Much of the site on this target, an MDMPI C-terminal domain-containing protein from an unclassified Streptomyces, is greasy: leucines, a valine and a tryptophan, bordered by histidines, an arginine and several acidic residues. A binder has to cover that nonpolar surface without stranding the polar groups around it.

The target sequence: MALPAPWPHEPARIGLHAAEGESWVLDLTASGSRVLDGRPETATGLHGPASDLLLTLHGRLSADSLRIQGDRAVLENLLSWPHLD

The starting antibody Fv: VH: QVQLVQSGAEVKKPGSSVKVSCKASGGIFSNYFISWVRQAPGQGLEWMGWILPLFKYANYAQKFQGRVIITADESSNTAYMELNSLKSEDTAVYYCAKHSNRRSSSSGGYYDGELDIWGQGTMVTVSS VL: DIVLTQTPLSLPVSLGDQASISCRSSQSLLDSNGNNRLHWYLQKPGQSPKLLIYKASNRASGVPDRFSGSGSGTDFTLKISRVEAEDLGVYFCSQVVYTEYITFGAGTKLELK

This is the structural model for those sequences.
């Protein structure tokens, strides 16, 4: 499991869709979180340049320039979640 | 505390490749940004690129695009830097360094770039 | 590209002197939150660089208070109020303002007269 910290909200899958064509699915669960090997469809996602997506996810850029798909509240929970410690 | 330990010195011929390893201990390796920085003898520091292991995503300095491959293995907590088509000008000490995490920074800002933990360096000598 | 120009490139001192090192950026390093993304590293002879000052003015853990950083936008200064032998080495400034790229100044060697 790549991120062992328990996700403190309802389980979620978030799609990250790079303008360059790459994509990832982040699977958030109470037993930890990981990037999935496959690319299942997700209701919630972020779209933009790959580096912007990953920097935003790690709190290094604002999400203001990214396109939000689906439930903004799920994304706000993710972006406010400390990933480690 | 986080430590970064690099592989040993290498002597290479021009035209060959080198792959330097950087093993992390402490912390959660998957969520680190790991940069590679080199220093030719008597010269300054030159950034080569970074990787985020969780997403297997690397970003490269323009000078090295096409010649450098940065990878990571989450199961061994190890990052790698491979430099191809070596020339004598590539003789340098190669460092890996960890970016500070957002939580360990007093930044309310967007981009942390400080390199808070450095490996011991790996000397790569390219000579015929 | 952002160019960092350090002056002087060599700074001979006596122990106990005050030392001042300049880093000038070709573009502003001030981010949208008002933070200057300018960092200082010290590399002692035969060692890896170590983070000394981050975001222009914040001392890294374990760095003595005789080190201070100042400046904003394009002009930055590192000061050592009283040079000790352990302070000798090469000082590098570094910037990270635009997304993913890091650049370094050429370095300033602090050395005994």
């Amino acid at each position: 499991m790549a991120l062992p910290a328990p996700w403190p909200h309802e389980p979620a899958r978030i799609g990250l869709h790079a303008a360059e064509g790459e994509s990832w699915v982040l699977d958030l669960t109470a037993s930890g979180s990981r990037v999935l090997d496959g690319r299942p469809e997700t209701a919630t996602g972020l779209h933009g340049p790959a580096s912007d997506l990953l920097l935003t996810l790690h709190g290094r850029l604002s999400a203001d320039s990214l396109r939000i798909q689906g439930d903004r509240a799920v994304l706000e929970n993710l972006l406010s979640w400390p990933h480690l410690d | 505390q986080v430590q970064l330990v690099q592989s040993g010195a290498e002597v290479k011929k021009p035209g060959s490749s080198v792959k330097v390893s950087c093993k992390a201990s402490g912390g959660i390796f998957s969520n680190y940004f790991i940069s590679w920085v080199r220093q030719a003898p008597g010269q300054g520091l030159e950034w080569m690129g970074w990787i985020l292991p969780l997403f297997k995503y690397a970003n490269y300095a323009q000078k090295f695009q096409g010649r450098v491959i940065i990878t990571a293995d989450e199961s061994s907590n190890t990052a790698y830097m491979e430099l191809n088509s070596l020339k004598s000008e590539d003789t340098a000490v190669y460092y890996c360094a960890k970016h500070s995490n957002r939580r360990s920074s007093s930044s309310g800002g967007y981009y942390d770039g400080e390199l808070d933990i450095w490996g011991q360096g790996t000397m790569v000598t390219v000579s015929s | 590209d952002i160019v960092l120009t350090q002056t002087p490139l060599s700074l001979p001192v006596s122990l106990g002197d005050q030392a001042s090192i300049s880093c000038r950026s070709s573009q502003s390093l001030l981010d949208s939150n008002g933070n200057n993304r300018l960092h200082w590293y010290l590399q002692k002879p035969g060692q890896s660089p170590k983070l000394l000052i981050y975001k222009a003015s914040n001392r890294a853990s374990g760095v003595p208070d005789r080190f201070s950083g100042s400046g904003s936008g394009t002009d930055f200064t590192l000061k050592i109020s009283r040079v000790e032998a352990e302070d000798l080495g090469v000082y590098f400034c570094s910037q990270v303002v635009y997304t993913e790229y890091i650049t370094f100044g050429a370095g300033t060697k602090l050395e005994l007269k």

All structures and outcomes here came from computation, not experiment. Residues are numbered sequentially along each chain, rather than by an antibody convention. Each step was compared with the current lead, initially the starting design.

## Step 1: heavy-chain F55->V

Heavy-chain F55, in CDR-H2, nestled among the target's L16, W24, V35, L54, L57 and H58, with a backbone hydrogen bond to W24. The computed verdict on valine was a large loss. It reached only W24 and L54 and lost the hydrogen bond, probably being too small to fill this pocket.

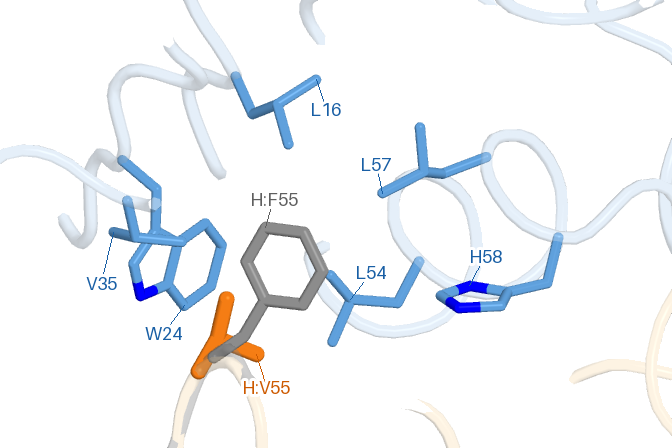
Heavy-chain F55->V beside target L16, W24, V35, L54, L57 and H58, with the old side chain gray, the new one orange and the target's residues blue. In every panel, a dashed line is a polar contact in that particular model; the discussion ignores those that don't recur across predictions.

## Step 2: heavy-chain F33->D

Heavy-chain F33, in CDR-H1, lay against the target's L55, H58 and R60. In silico, aspartate looked like a major downgrade. No reliable pose emerged, but swapping a ring for a short, charged group beside a leucine plausibly sacrificed nonpolar contact.

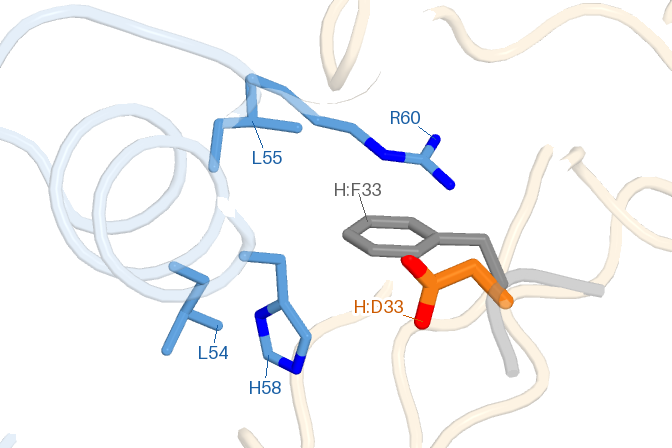
Heavy-chain F33->D, overlaid on the earlier pose, with target L54, L55, H58 and R60.

## Step 3: heavy-chain F55->I

Isoleucine took the place of heavy-chain F55 in the pocket around the target's W24. Predicted binding was far weaker than the current lead's. The variant could not be placed with confidence, though the result suggests that greasiness alone cannot substitute for a broad ring.

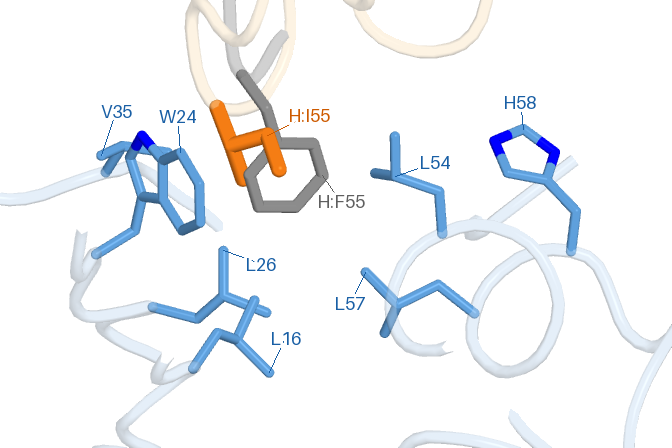
Heavy-chain F55->I with target L16, W24, L26, V35, L54, L57 and H58.

## Step 4: heavy-chain L54->M

Heavy-chain L54, in CDR-H2, touched the target's L3 and V35. With methionine, the modelled complex held together about as before. Both contacts survived and target R34 joined them, so a similarly nonpolar side chain apparently did the same job. The lead was unchanged.

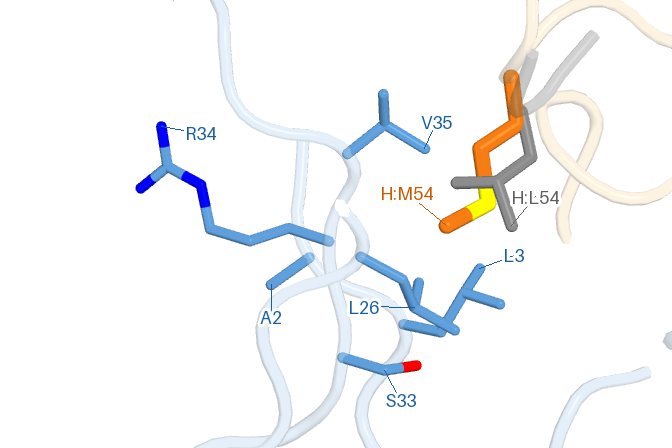
Heavy-chain L54->M with target A2, L3, L26, S33, R34 and V35.

## Step 5: heavy-chain N31->F

Heavy-chain N31, in CDR-H1, rested against the target's L3 and L84 and hydrogen-bonded to its H58. Against the current lead, phenylalanine computed as worse. The ring touched target L3, H58 and H83, but those contacts apparently did not repay the lost hydrogen bond and L84 contact.

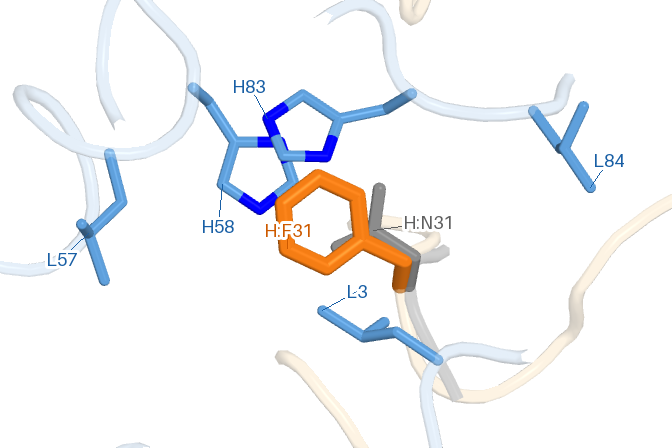
Heavy-chain N31->F with target L3, L57, H58, H83 and L84.

## Step 6: heavy-chain Y57->T

Heavy-chain Y57, in CDR-H2, covered the target's W24, A50, S51 and L54. The prediction for threonine was a heavy loss. Its pose was uncertain, but threonine offers a hydroxyl without the ring that probably let tyrosine span this patch.

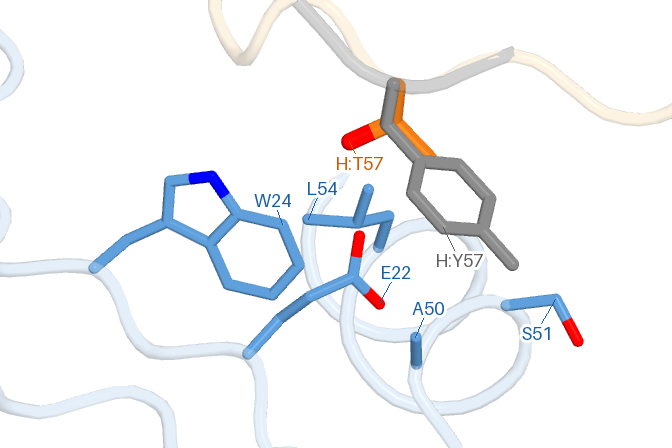
Heavy-chain Y57->T, overlaid on the earlier pose, with target E22, W24, A50, S51 and L54.

## Step 7: heavy-chain F33->E

Glutamate replaced the heavy-chain ring that met the target's L55, H58 and R60. Checked computationally, it looked like a downgrade. It formed a salt bridge with R60 but left L55 and H58. Its longer reach may explain why it suffered less than aspartate, yet neither acid matched the ring.

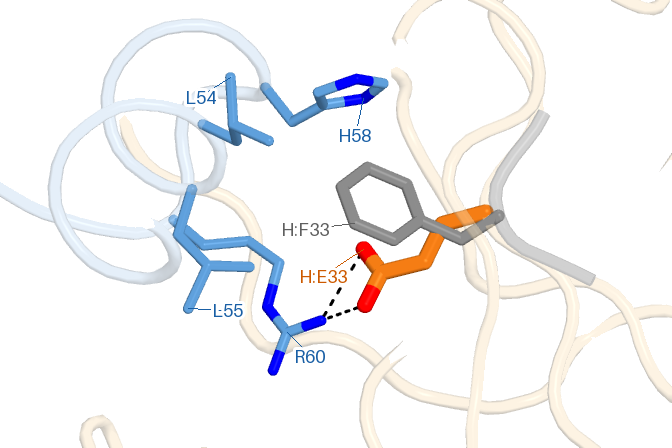
Heavy-chain F33->E with target L54, L55, H58 and R60.

## Step 8: heavy-chain R102->F

Heavy-chain R102, in CDR-H3, had no consistent contact with the target. The phenylalanine variant was expected to bind more weakly than the current lead. It made no lasting contact either, so the interface does not explain the decline.

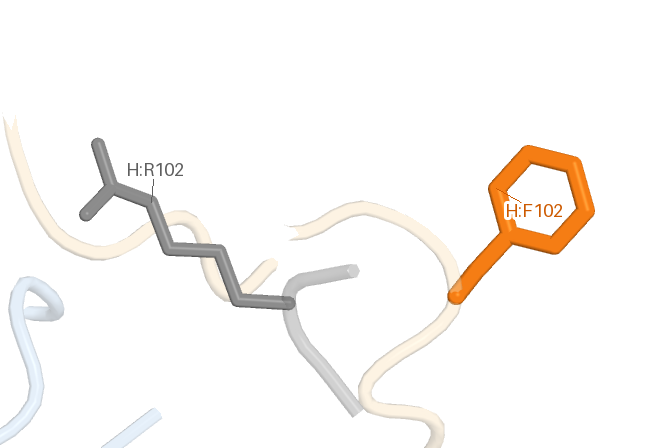
Heavy-chain R102->F, with the old binder overlaid on the new pose and no target residue close enough to draw.

## Step 9: heavy-chain F55->L

Leucine stood in for heavy-chain F55, whose ring stretched from the target's L16 and W24 to its H58. The replacement greatly weakened the modelled complex. Leucine kept target L16, W24, L54 and the backbone hydrogen bond, but missed V35, L57 and H58. Like valine, it seemed to leave the pocket underfilled.

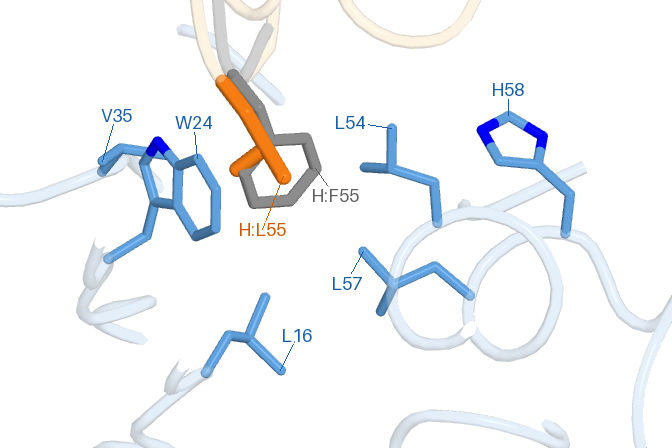
Heavy-chain F55->L with target L16, W24, V35, L54, L57 and H58.

## Step 10: heavy-chain Y32->L

Heavy-chain Y32, in CDR-H1, made no regular contact with the target. Leucine computed as far better and became the current lead.

It stayed off the target too, but its surroundings changed. Heavy-chain S30 and E74 gained hydrogen bonds to the backbone of target A2, and heavy-chain L54 reached target M1, while heavy-chain N31 let go of target L84. The smaller side chain may have let the loops settle against the target's N-terminus.

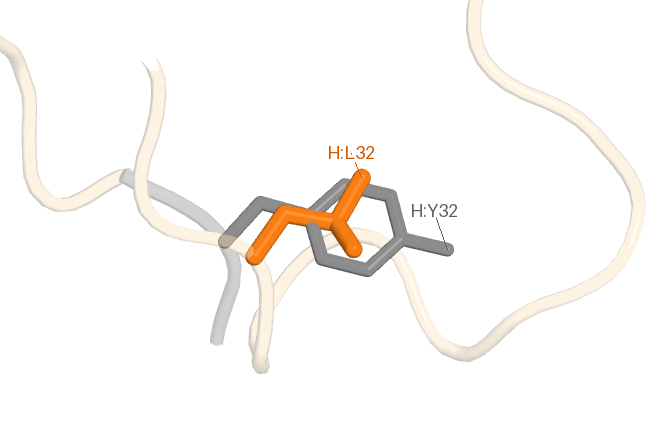
Heavy-chain Y32->L, with no target residue close enough to draw.

## Step 11: heavy-chain P53->R

Heavy-chain P53, in CDR-H2, only grazed the target's M1. The modelled verdict on arginine was a large loss. It also just brushed M1, while contacts elsewhere with target P4 and L61 vanished, along with heavy-chain S30's bond to target A2. Proline's rigidity may have been holding the loop in shape.

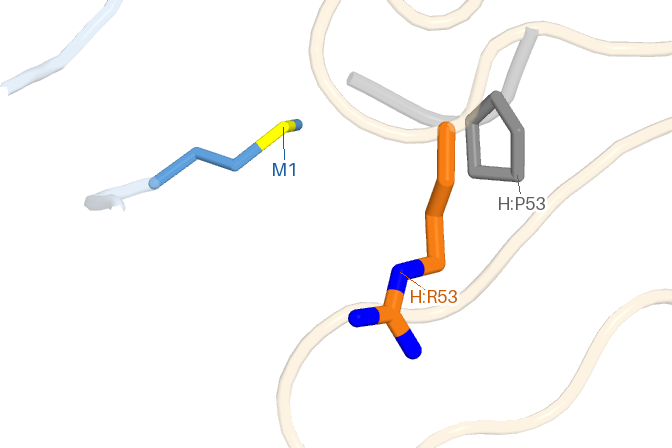
Heavy-chain P53->R with target M1.

## Step 12: heavy-chain Y57->L

Leucine replaced heavy-chain Y57 over the target's W24, A50, S51 and L54. In silico, this looked like a severe downgrade. No dependable pose was found. With both a polar and a nonpolar substitute faring badly, tyrosine's long, flat shape probably mattered.

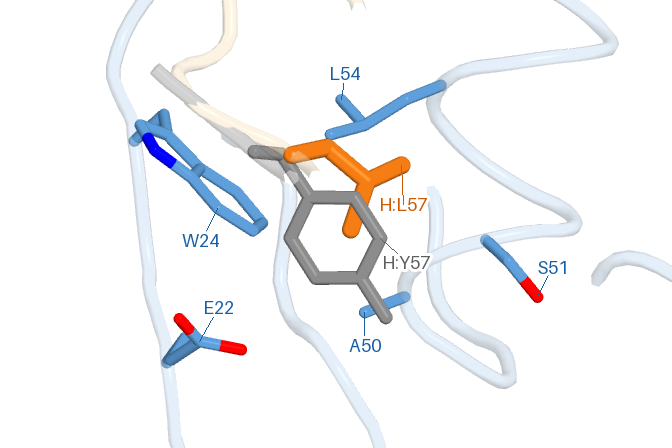
Heavy-chain Y57->L, overlaid on the earlier pose, with target E22, W24, A50, S51 and L54.

## Step 13: heavy-chain L54->M

This replacement returned in the Y32->L background, where heavy-chain L54 touched the target's M1 as well as L3 and V35. Predicted binding was weaker than the current lead's. Methionine added target R34 and L84 but lost M1, and both hydrogen bonds to target A2 disappeared. The once-neutral swap perhaps hurt because there was now an N-terminal grip to disturb.

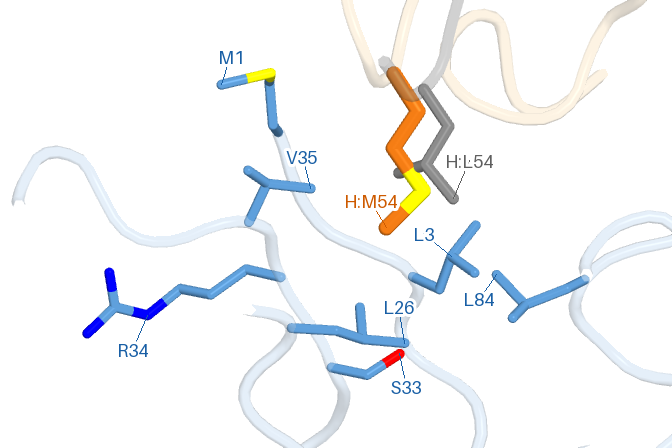
Heavy-chain L54->M with target M1, L3, L26, S33, R34, V35 and L84.

## Step 14: heavy-chain D112->H

Heavy-chain D112, in CDR-H3, had no persistent target contact. With histidine, the modelled complex strengthened, and this variant became the current lead. Histidine merely skimmed the target's R60, which light-chain E100 now also touched. Removing a nearby negative charge may have let that glutamate approach, though the contacts leave the cause uncertain.

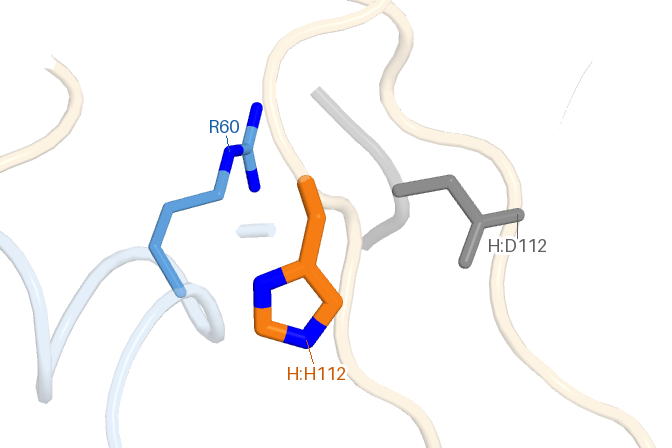
Heavy-chain D112->H with target R60.

## Step 15: heavy-chain Y111->S

Heavy-chain Y111, in CDR-H3, leaned on the target's R60 and D85 and shared a backbone hydrogen bond with its G59. Serine computed as equivalent and was not kept. It scarcely reached R60, and heavy-chain Y110 lost contacts too. However, heavy-chain R102 gained hydrogen bonds to the backbone of target L57 and L79, suggesting that the loop compensated by rearranging.

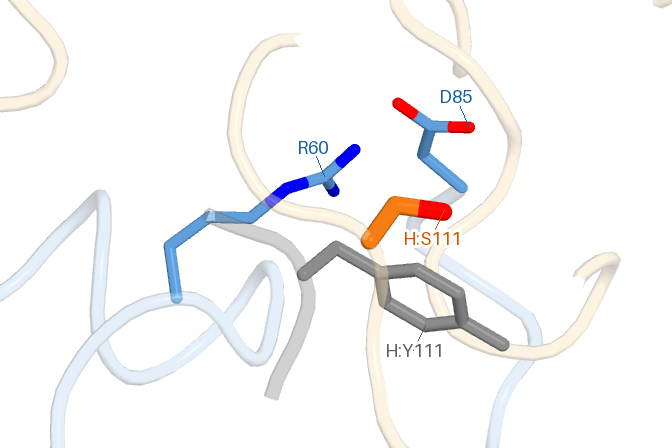
Heavy-chain Y111->S with target R60 and D85.

## Step 16: heavy-chain Y110->A

Heavy-chain Y110, in CDR-H3, lay along the target's G59, R60, L61 and S62. The predicted effect of alanine was neutral, so the lead stayed. Alanine kept no stable contact, which implies that the ring's extensive touching of this loop contributed little.

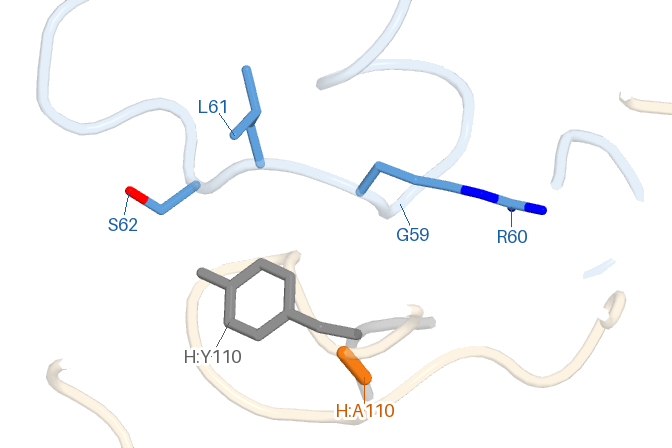
Heavy-chain Y110->A with target G59, R60, L61 and S62.

## Step 17: heavy-chain F55->W

Heavy-chain F55 still sat among the target's L16, W24, V35, L54, L57 and H58. In silico, tryptophan looked like a wash, and it was not adopted. It filled the pocket, reached target L26, and hydrogen-bonded to H58 and, through its backbone, to W24. Light-chain E100 meanwhile lost target L55 and R60. A large aromatic seems to be what this pocket needs, with no net reward for extra bulk.

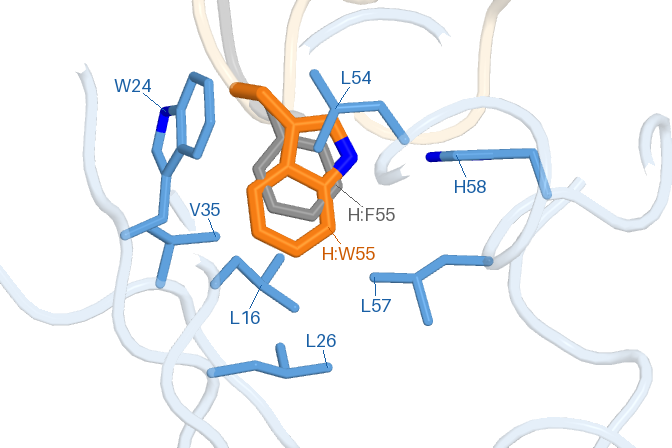
Heavy-chain F55->W with target L16, W24, L26, V35, L54, L57 and H58.

## What this target wants

The best design carried heavy-chain Y32->L + D112->H. It was predicted to bind far better than the start, with a confidently modelled interface.

The final sequence: VH: QVQLVQSGAEVKKPGSSVKVSCKASGGIFSNLFISWVRQAPGQGLEWMGWILPLFKYANYAQKFQGRVIITADESSNTAYMELNSLKSEDTAVYYCAKHSNRRSSSSGGYYHGELDIWGQGTMVTVSS VL: DIVLTQTPLSLPVSLGDQASISCRSSQSLLDSNGNNRLHWYLQKPGQSPKLLIYKASNRASGVPDRFSGSGSGTDFTLKISRVEAEDLGVYFCSQVVYTEYITFGAGTKLELK

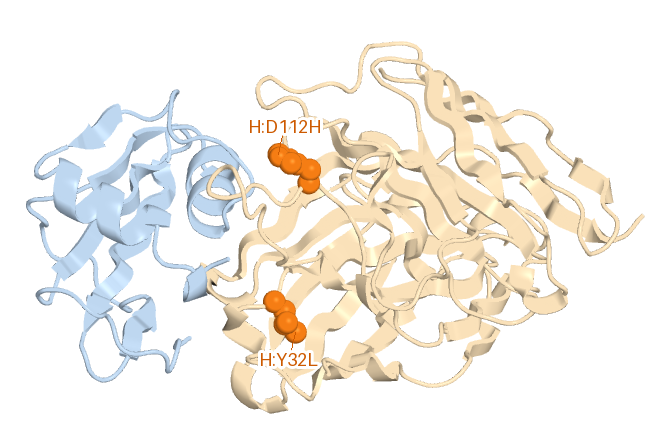
The final complex, with the target pale blue, the binder pale orange and the side chains that differ from the start as orange spheres.

The predictions favor an interface carried by aromatic rings: phenylalanine or tryptophan at heavy-chain 55 in the pocket beside target W24, tyrosine at heavy-chain 57 over target W24 and L54, and phenylalanine at heavy-chain 33 against target L55 and R60. Around them, they favor heavy-chain N31, P53, L54 and R102. Both gains came from residues with little direct contact, heavy-chain L32 and H112, which probably helped their neighbors engage the target's N-terminus and R60. Heavy-chain Y110 and Y111 were each dispensable individually.

The models argue against smaller, nonaromatic side chains at heavy-chain 55 or 57, a bulky ring at heavy-chain 31, arginine at heavy-chain 53, and acids at heavy-chain 33, even one that pairs with the target's R60.